# Nanobody variants against a DUF1904 domain-containing protein

The target is a DUF1904 domain-containing protein.

Target sequence: MPHIVFRGITTEQLKHISKPLVEELAEICECGTDNFTLELPSSTFVFNGEEIEAFPLIEVKWFERGQEIRNRFAKAITTYVMDFGLPEVEVVFTVFTESAYYINGKHCAS

Starting nanobody, numbered sequentially along the chain: QVQLVESGGGLVQAEGSLRLSCLVSGDVSGIYWMGWYRQAPGKQREFVARIFDSGNLDYADSVRGRFTISKDNSKKTLYLQMGSLQPEDTAVYYCRLVALLTYWGQGTQVTVSS

This is the structural model for those sequences.
Amino acid sequence: MPHIVFRGITTEQLKHISKPLVEELAEICECGTDNFTLELPSSTFVFNGEEIEAFPLIEVKWFERGQEIRNRFAKAITTYVMDFGLPEVEVVFTVFTESAYYINGKHCAS
Amino acid sequence: QVQLVESGGGLVQAEGSLRLSCLVSGDVSGIYWMGWYRQAPGKQREFVARIFDSGNLDYADSVRGRFTISKDNSKKTLYLQMGSLQPEDTAVYYCRLVALLTYWGQGTQVTVSS
Repeated sequence: MPHIVFRGITTEQLKHISKPLVEELAEICECGTDNFTLELPSSTFVFNGEEIEAFPLIEVKWFERGQEIRNRFAKAITTYVMDFGLPEVEVVFTVFTESAYYINGKHCAS
Repeated sequence: QVQLVESGGGLVQAEGSLRLSCLVSGDVSGIYWMGWYRQAPGKQREFVARIFDSGNLDYADSVRGRFTISKDNSKKTLYLQMGSLQPEDTAVYYCRLVALLTYWGQGTQVTVSS
């Protein structure tokens, strides 16, 4: 159940790539595309007391699949986002614990 | 009806070159990218190269510097120029077009002899 949070791109950019990107990520994970959630929150970047322009910072929240799959995931996301002409894209991963993930009040560890 | 037809495969000596072509027949709009995959006997199909509608290129590490992908929109044709070919490049090469739907070609055999 990957949840992917995008920052530093526009809504129209995310909509444009969402279908082909999710299809590619689903192929990498060998799972259905309905397992993916894409989010673009409003955010303010601050550095040294000043608001700065948001940069592409993508956060992947998922159940761990190992380093090889993670590398392919990160490369796919980076490739699609850099295609907008962005010179640098950062991708970070956060791992879910099954017993800490709840759906309708029940955790996924069963 | 959209179809992808590969051509240009064949037998070539190591260090040789080939140029693959993929003709897109039919109308397709909203192309995100087109590319090449390959499958060697007993192995999984693997990514080779792609070209985004923007013109940006992406190559697998194993072919970077040896292969060049390009397209000619007026001829509706995708190309793969393969240079410095090695026996490990022996595979069936498939054209892929990604738009609202994903399309695959039938494949063309490339055999590199030592």

None of these binders has been made or assayed; all structures and effects on binding are computed.

## The CDR1 contact with target H16 and P20

The first variant carries Y32F, removing the hydroxyl from a CDR1 tyrosine that rests against target H16 and P20. Computed binding goes down, and the starting design remains the template. The variant cannot be placed reliably on the target, so its contacts are unknown. Since the ring is retained, the hydroxyl probably matters.

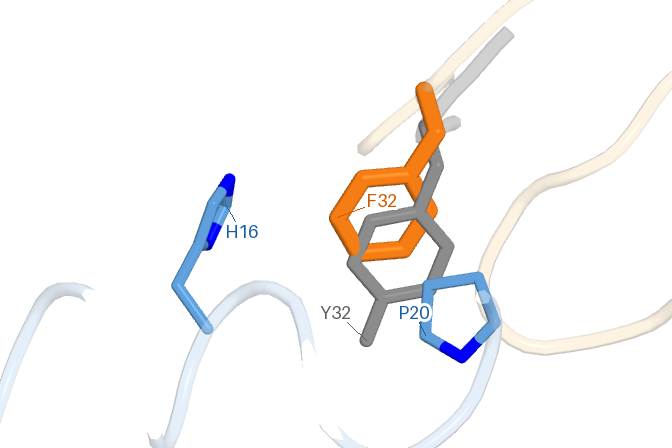
Y32F beside target H16 and P20, with the old side chain in gray, the new one in orange and target residues in blue. Each close-up shows one of several predicted models, with close polar atoms joined by dashes; some don't hold up in repeat predictions, and the text doesn't count them.

## CDR2 around target D83

Binder N56 lies against target D83 and hydrogen-bonds to both its side chain and its backbone. With N56T, the design comes out ahead in the prediction and becomes the template. Threonine keeps one hydrogen bond to D83, while binder D58 gains a salt bridge to target K75 and the backbone of binder Y59 bonds to the same lysine. The shorter side chain may let this stretch settle closer to K75.

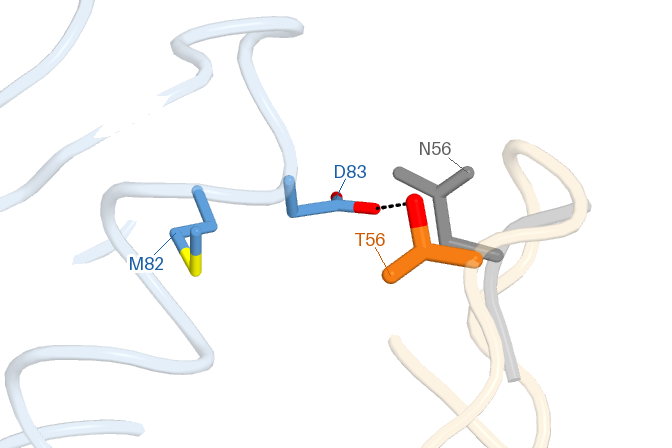
N56T with target M82 and D83.

S54T adds a methyl group to another CDR2 residue that hydrogen-bonds to target D83. Computed binding is essentially unchanged, so the template keeps serine. Threonine preserves the bond and also leans against D83, but the extra contact appears to be worth little.

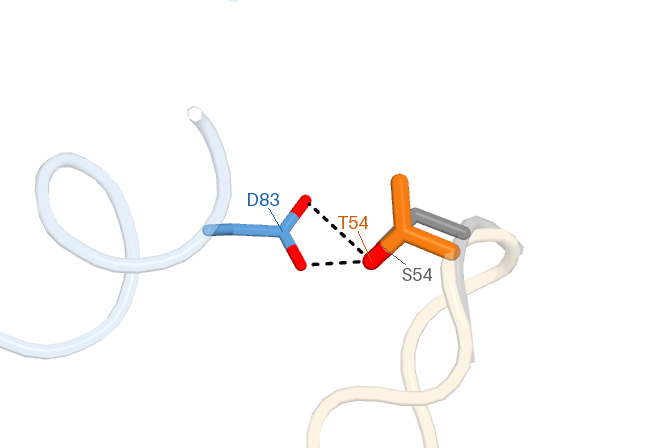
S54T next to target D83.

F52W enlarges the binder ring that sits against target T79, Y80 and D83. This variant falls far behind in the prediction and is dropped. No dependable binding position emerges, plausibly because the indole is too bulky for the space among these residues.

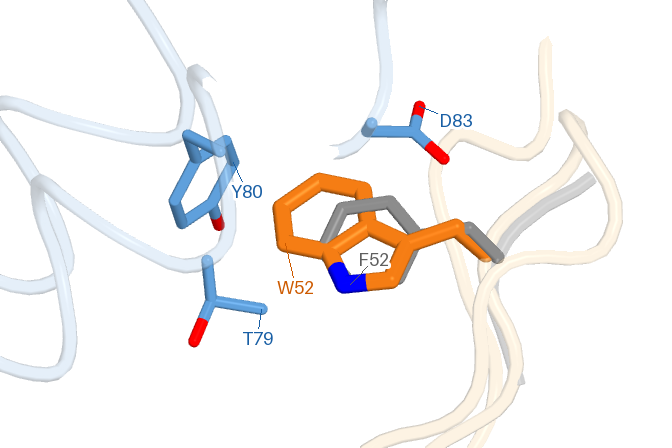
F52W laid onto the earlier design's pose, with target T79, Y80 and D83.

The next variant pairs F52M, at the same site, with D53N, which neutralizes a binder aspartate that has no lasting target contact. Computed binding goes up, and both edits enter the template. Methionine touches the same three residues as phenylalanine. The backbones of binder N53, S54 and G55 now hydrogen-bond to target D83, and S54 rests against it while giving up its side-chain bond. A flexible methionine and the loss of a negative charge near D83 could each help the loop close around the carboxylate; their contributions cannot be separated.

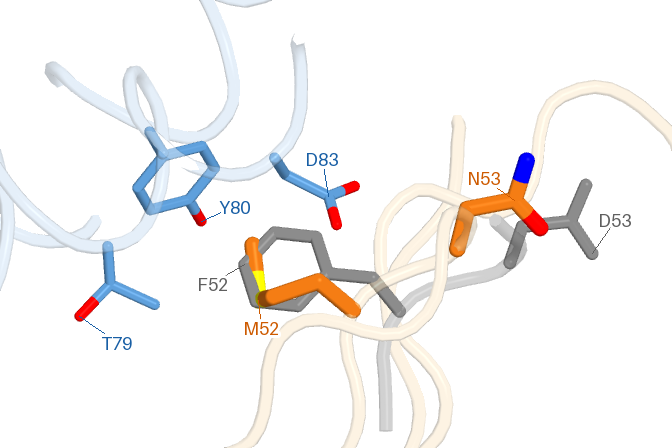
F52M and D53N with target T79, Y80 and D83.

## The CDR2 flank, the CDR2 turn and CDR3

Y59E replaces a binder tyrosine whose only link to the target is a backbone hydrogen bond to K75. The prediction puts this variant ahead, and it becomes the template. The bond persists and glutamate adds no direct contact, so the contacts do not explain the gain. Longer-range attraction to the lysine is one possibility.

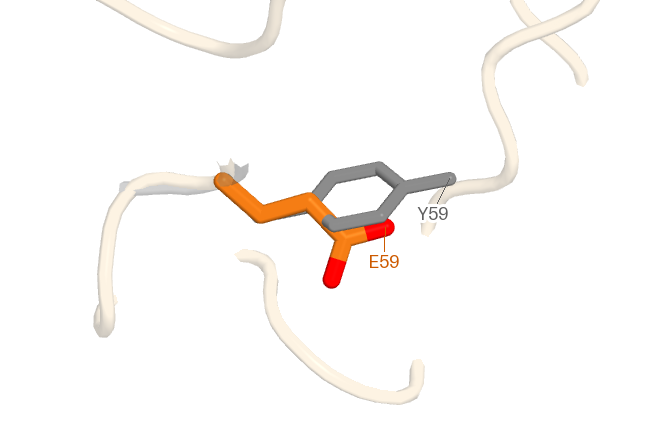
Y59E, with no target residue close enough to be drawn.

G55Y puts a large ring in the CDR2 turn, where the glycine backbone bonds to target D83. Computed binding drops sharply, and glycine stays. The variant finds no convincing fit on the target. The turn may need a backbone geometry that glycine adopts easily, or may lack room for the ring.

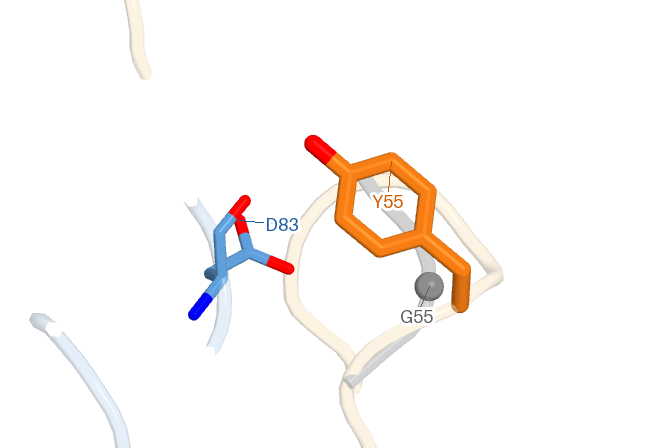
G55Y laid onto the earlier design's pose, near target D83.

In CDR3, L101D gives a negative charge to a position with no persistent target contact. Computed binding rises, and the edit is carried forward. The aspartate makes no stable contact either, leaving the cause unclear, though a general attraction to target K19 might contribute.

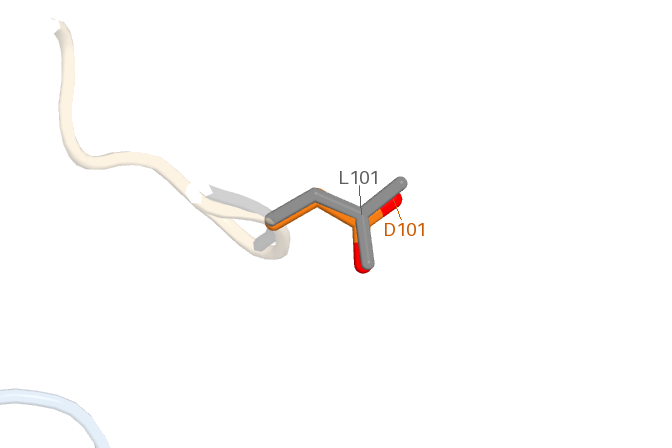
L101D, with no target residue near enough to be shown.

T56G removes a binder side chain that, in the current template, lies against target D83 within a network of side-chain and backbone hydrogen bonds. The variant comes out far behind in the prediction and is discarded. Glycine only grazes D83, and the backbone bonds from binder N53 and G55 disappear. Binder S54 regains its side-chain bond to D83 and the L100 backbone bonds to target K19, evidently without compensating. A side chain at 56 seems to hold the turn in shape.

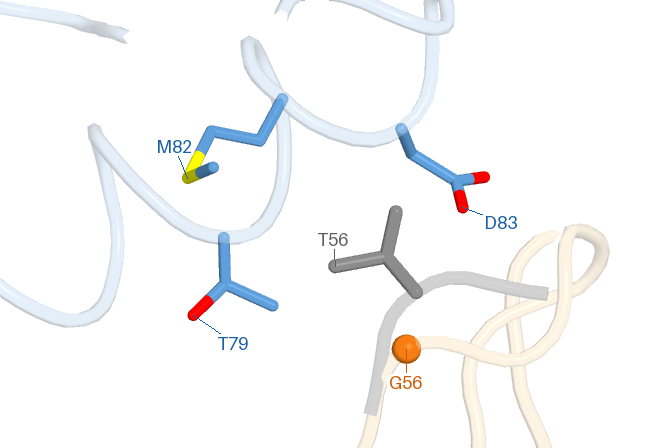
T56G with target T79, M82 and D83.

S54N and T56V together alter two binder residues that touch and hydrogen-bond to target D83. Computed binding holds about level, and the template is retained. N54 reproduces the serine's contacts. V56 loses the hydroxyl but keeps a backbone bond to D83 and nestles against both it and target M82. Set beside the glycine variant, this suggests that threonine's branched shape matters more than its hydroxyl, although N54 could be masking a loss.

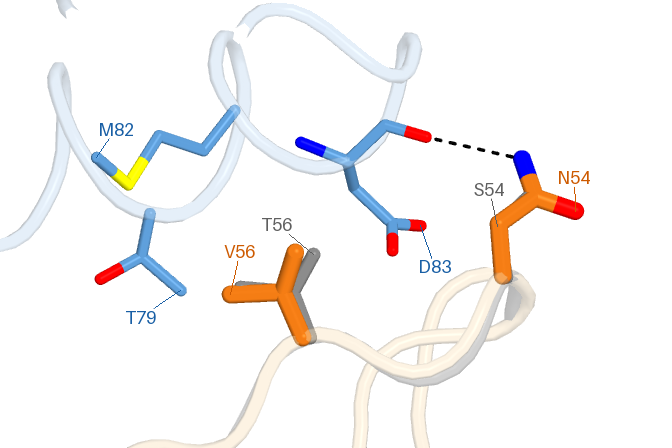
T56V and S54N with target T79, M82 and D83.

## CDR1 against the target's helical surface

Y32Q replaces the binder tyrosine that covers target H16 and P20 and, in this template, hydrogen-bonds to the H16 backbone. Computed binding goes down steeply, so tyrosine is kept. Glutamine makes the same local contacts, and bonds to target K19 appear from binder L100 and D101. However, binder N53, G55 and T56 lose their backbone bonds to target D83, while S54 gains a side-chain one. Together with Y32F, this suggests that both ring and hydroxyl help seat the nanobody.

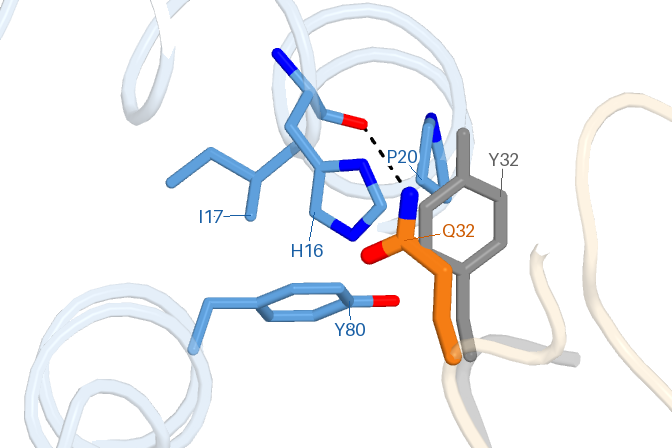
Y32Q with target H16, I17, P20 and Y80.

Binder W33 lies against target Y80 and hydrogen-bonds to it; W33N substitutes a small amide. The prediction places this variant far behind, and it is not adopted. The nanobody sits differently, with N33 touching target P20 and bonding to its backbone as well as to target E23 and Y80. These added polar contacts apparently cannot replace the broad face of the indole.

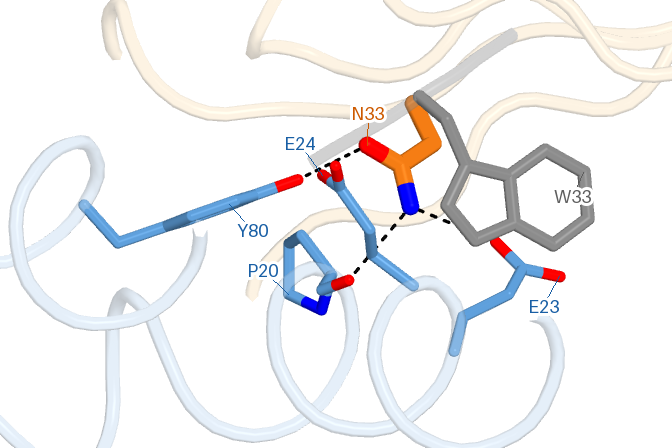
W33N with target P20, E23, E24 and Y80, the old binder laid onto the new pose.

## Contacts with target K75, Y80, D83 and E24

One variant combines S54R, at a binder serine that touches and bonds to target D83, with D58S, at the aspartate that contacts target T79 and forms a salt bridge with K75. Computed binding falls a long way, and neither edit is kept. The modelled placement is too uncertain to assign contacts. Arginine may crowd a turn that accepts threonine and asparagine, and serine cannot form the salt bridge; either could be responsible.

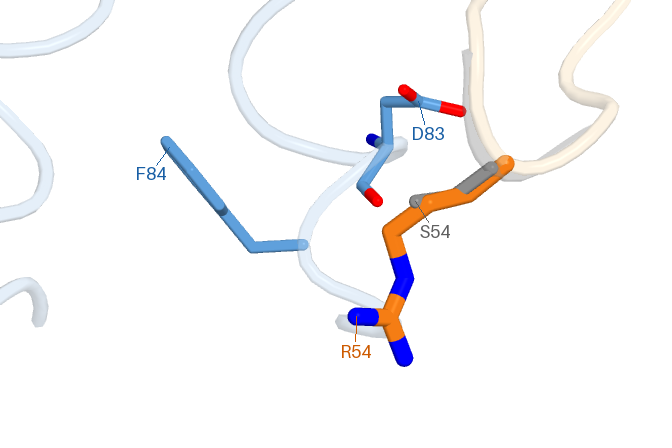
S54R with target D83 and F84.

W33H shrinks the binder ring against target Y80, while G55N adds a side chain where the binder backbone bonds to target D83. The pair comes out far behind in the prediction, leaving the template as it is. No trustworthy complex is obtained. Both positions have already proved sensitive to single edits, so the loss cannot be assigned to one.

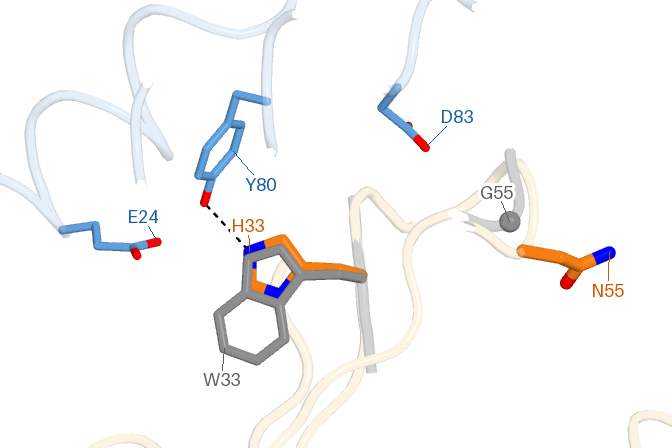
W33H and G55N with target E24, Y80 and D83.

M52I exchanges the binder methionine lying across target T79, Y80 and D83 for a β-branched residue. Computed binding is much lower, and methionine stays. The variant has no well-defined position on the target. Because phenylalanine and methionine fit while tryptophan and isoleucine fare poorly, shape probably matters here as well as hydrophobicity.

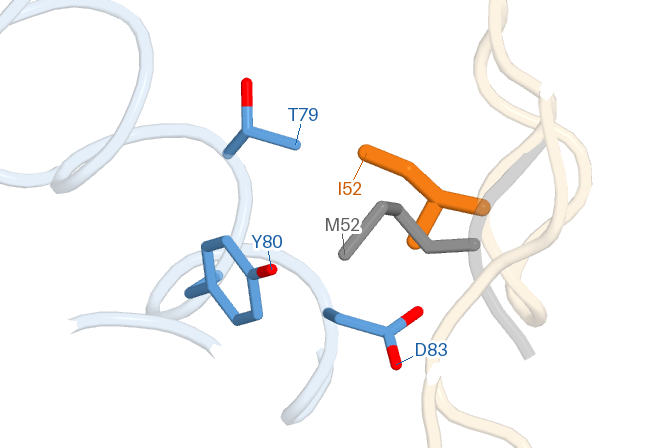
M52I with target T79, Y80 and D83.

R50N removes the binder arginine that forms a salt bridge with target E24. In the prediction it trails the template by a wide margin, and it is set aside. No reliable arrangement of the two proteins is found. Asparagine lacks both the charge and the reach of arginine, which suggests that this bridge is an anchor.

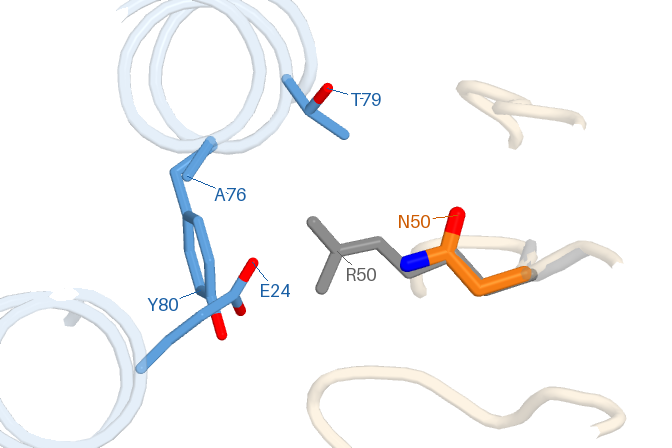
R50N laid onto the earlier design's pose, with target E24, A76, T79 and Y80.

## The resulting interface

The best design overall carries F52M, D53N, N56T, Y59E and L101D. Its computed binding is far above that of the start, and its interface is predicted with moderate confidence.

Final sequence: QVQLVESGGGLVQAEGSLRLSCLVSGDVSGIYWMGWYRQAPGKQREFVARIMNSGTLDEADSVRGRFTISKDNSKKTLYLQMGSLQPEDTAVYYCRLVALDTYWGQGTQVTVSS

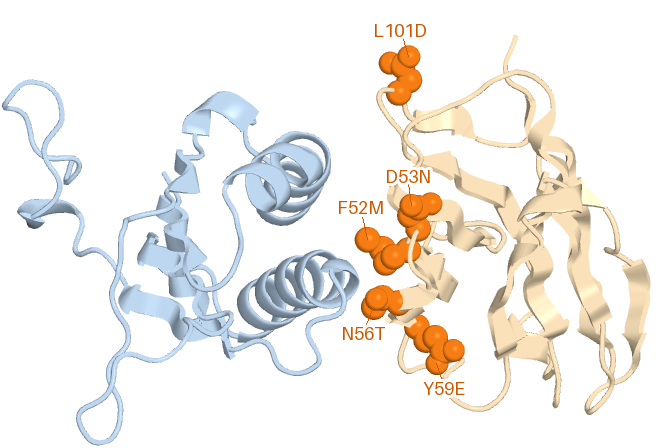
The final complex, with the target in pale blue, the binder in pale orange and side chains that differ from the start as orange spheres.

On this helical site, the predictions favor two aromatic CDR1 residues: a tyrosine at binder position 32 against target H16 and P20, and a tryptophan at 33 against target Y80. They also favor arginine at 50 opposite target E24, and a hydrophobic side chain without β-branching at 52 across target T79, Y80 and D83, with methionine in the best design.

Target D83 is best served by a compact, uncharged turn that offers it backbone hydrogen bonds: asparagine at binder 53 (tested only with M52), a small polar residue at 54, glycine at 55 and a small branched residue at 56. Binder D58 pairs with target K75, although its value is not isolated. Acidic residues at binder 59 and 101 are favored without direct side-chain contacts.

The predictions argue against trimming binder residues 32, 33, 50 or 56, placing tryptophan or isoleucine at 52, or adding bulk at 55. Extra hydrogen bonds are not expected to help when they come at the cost of the fit around target Y80 and D83.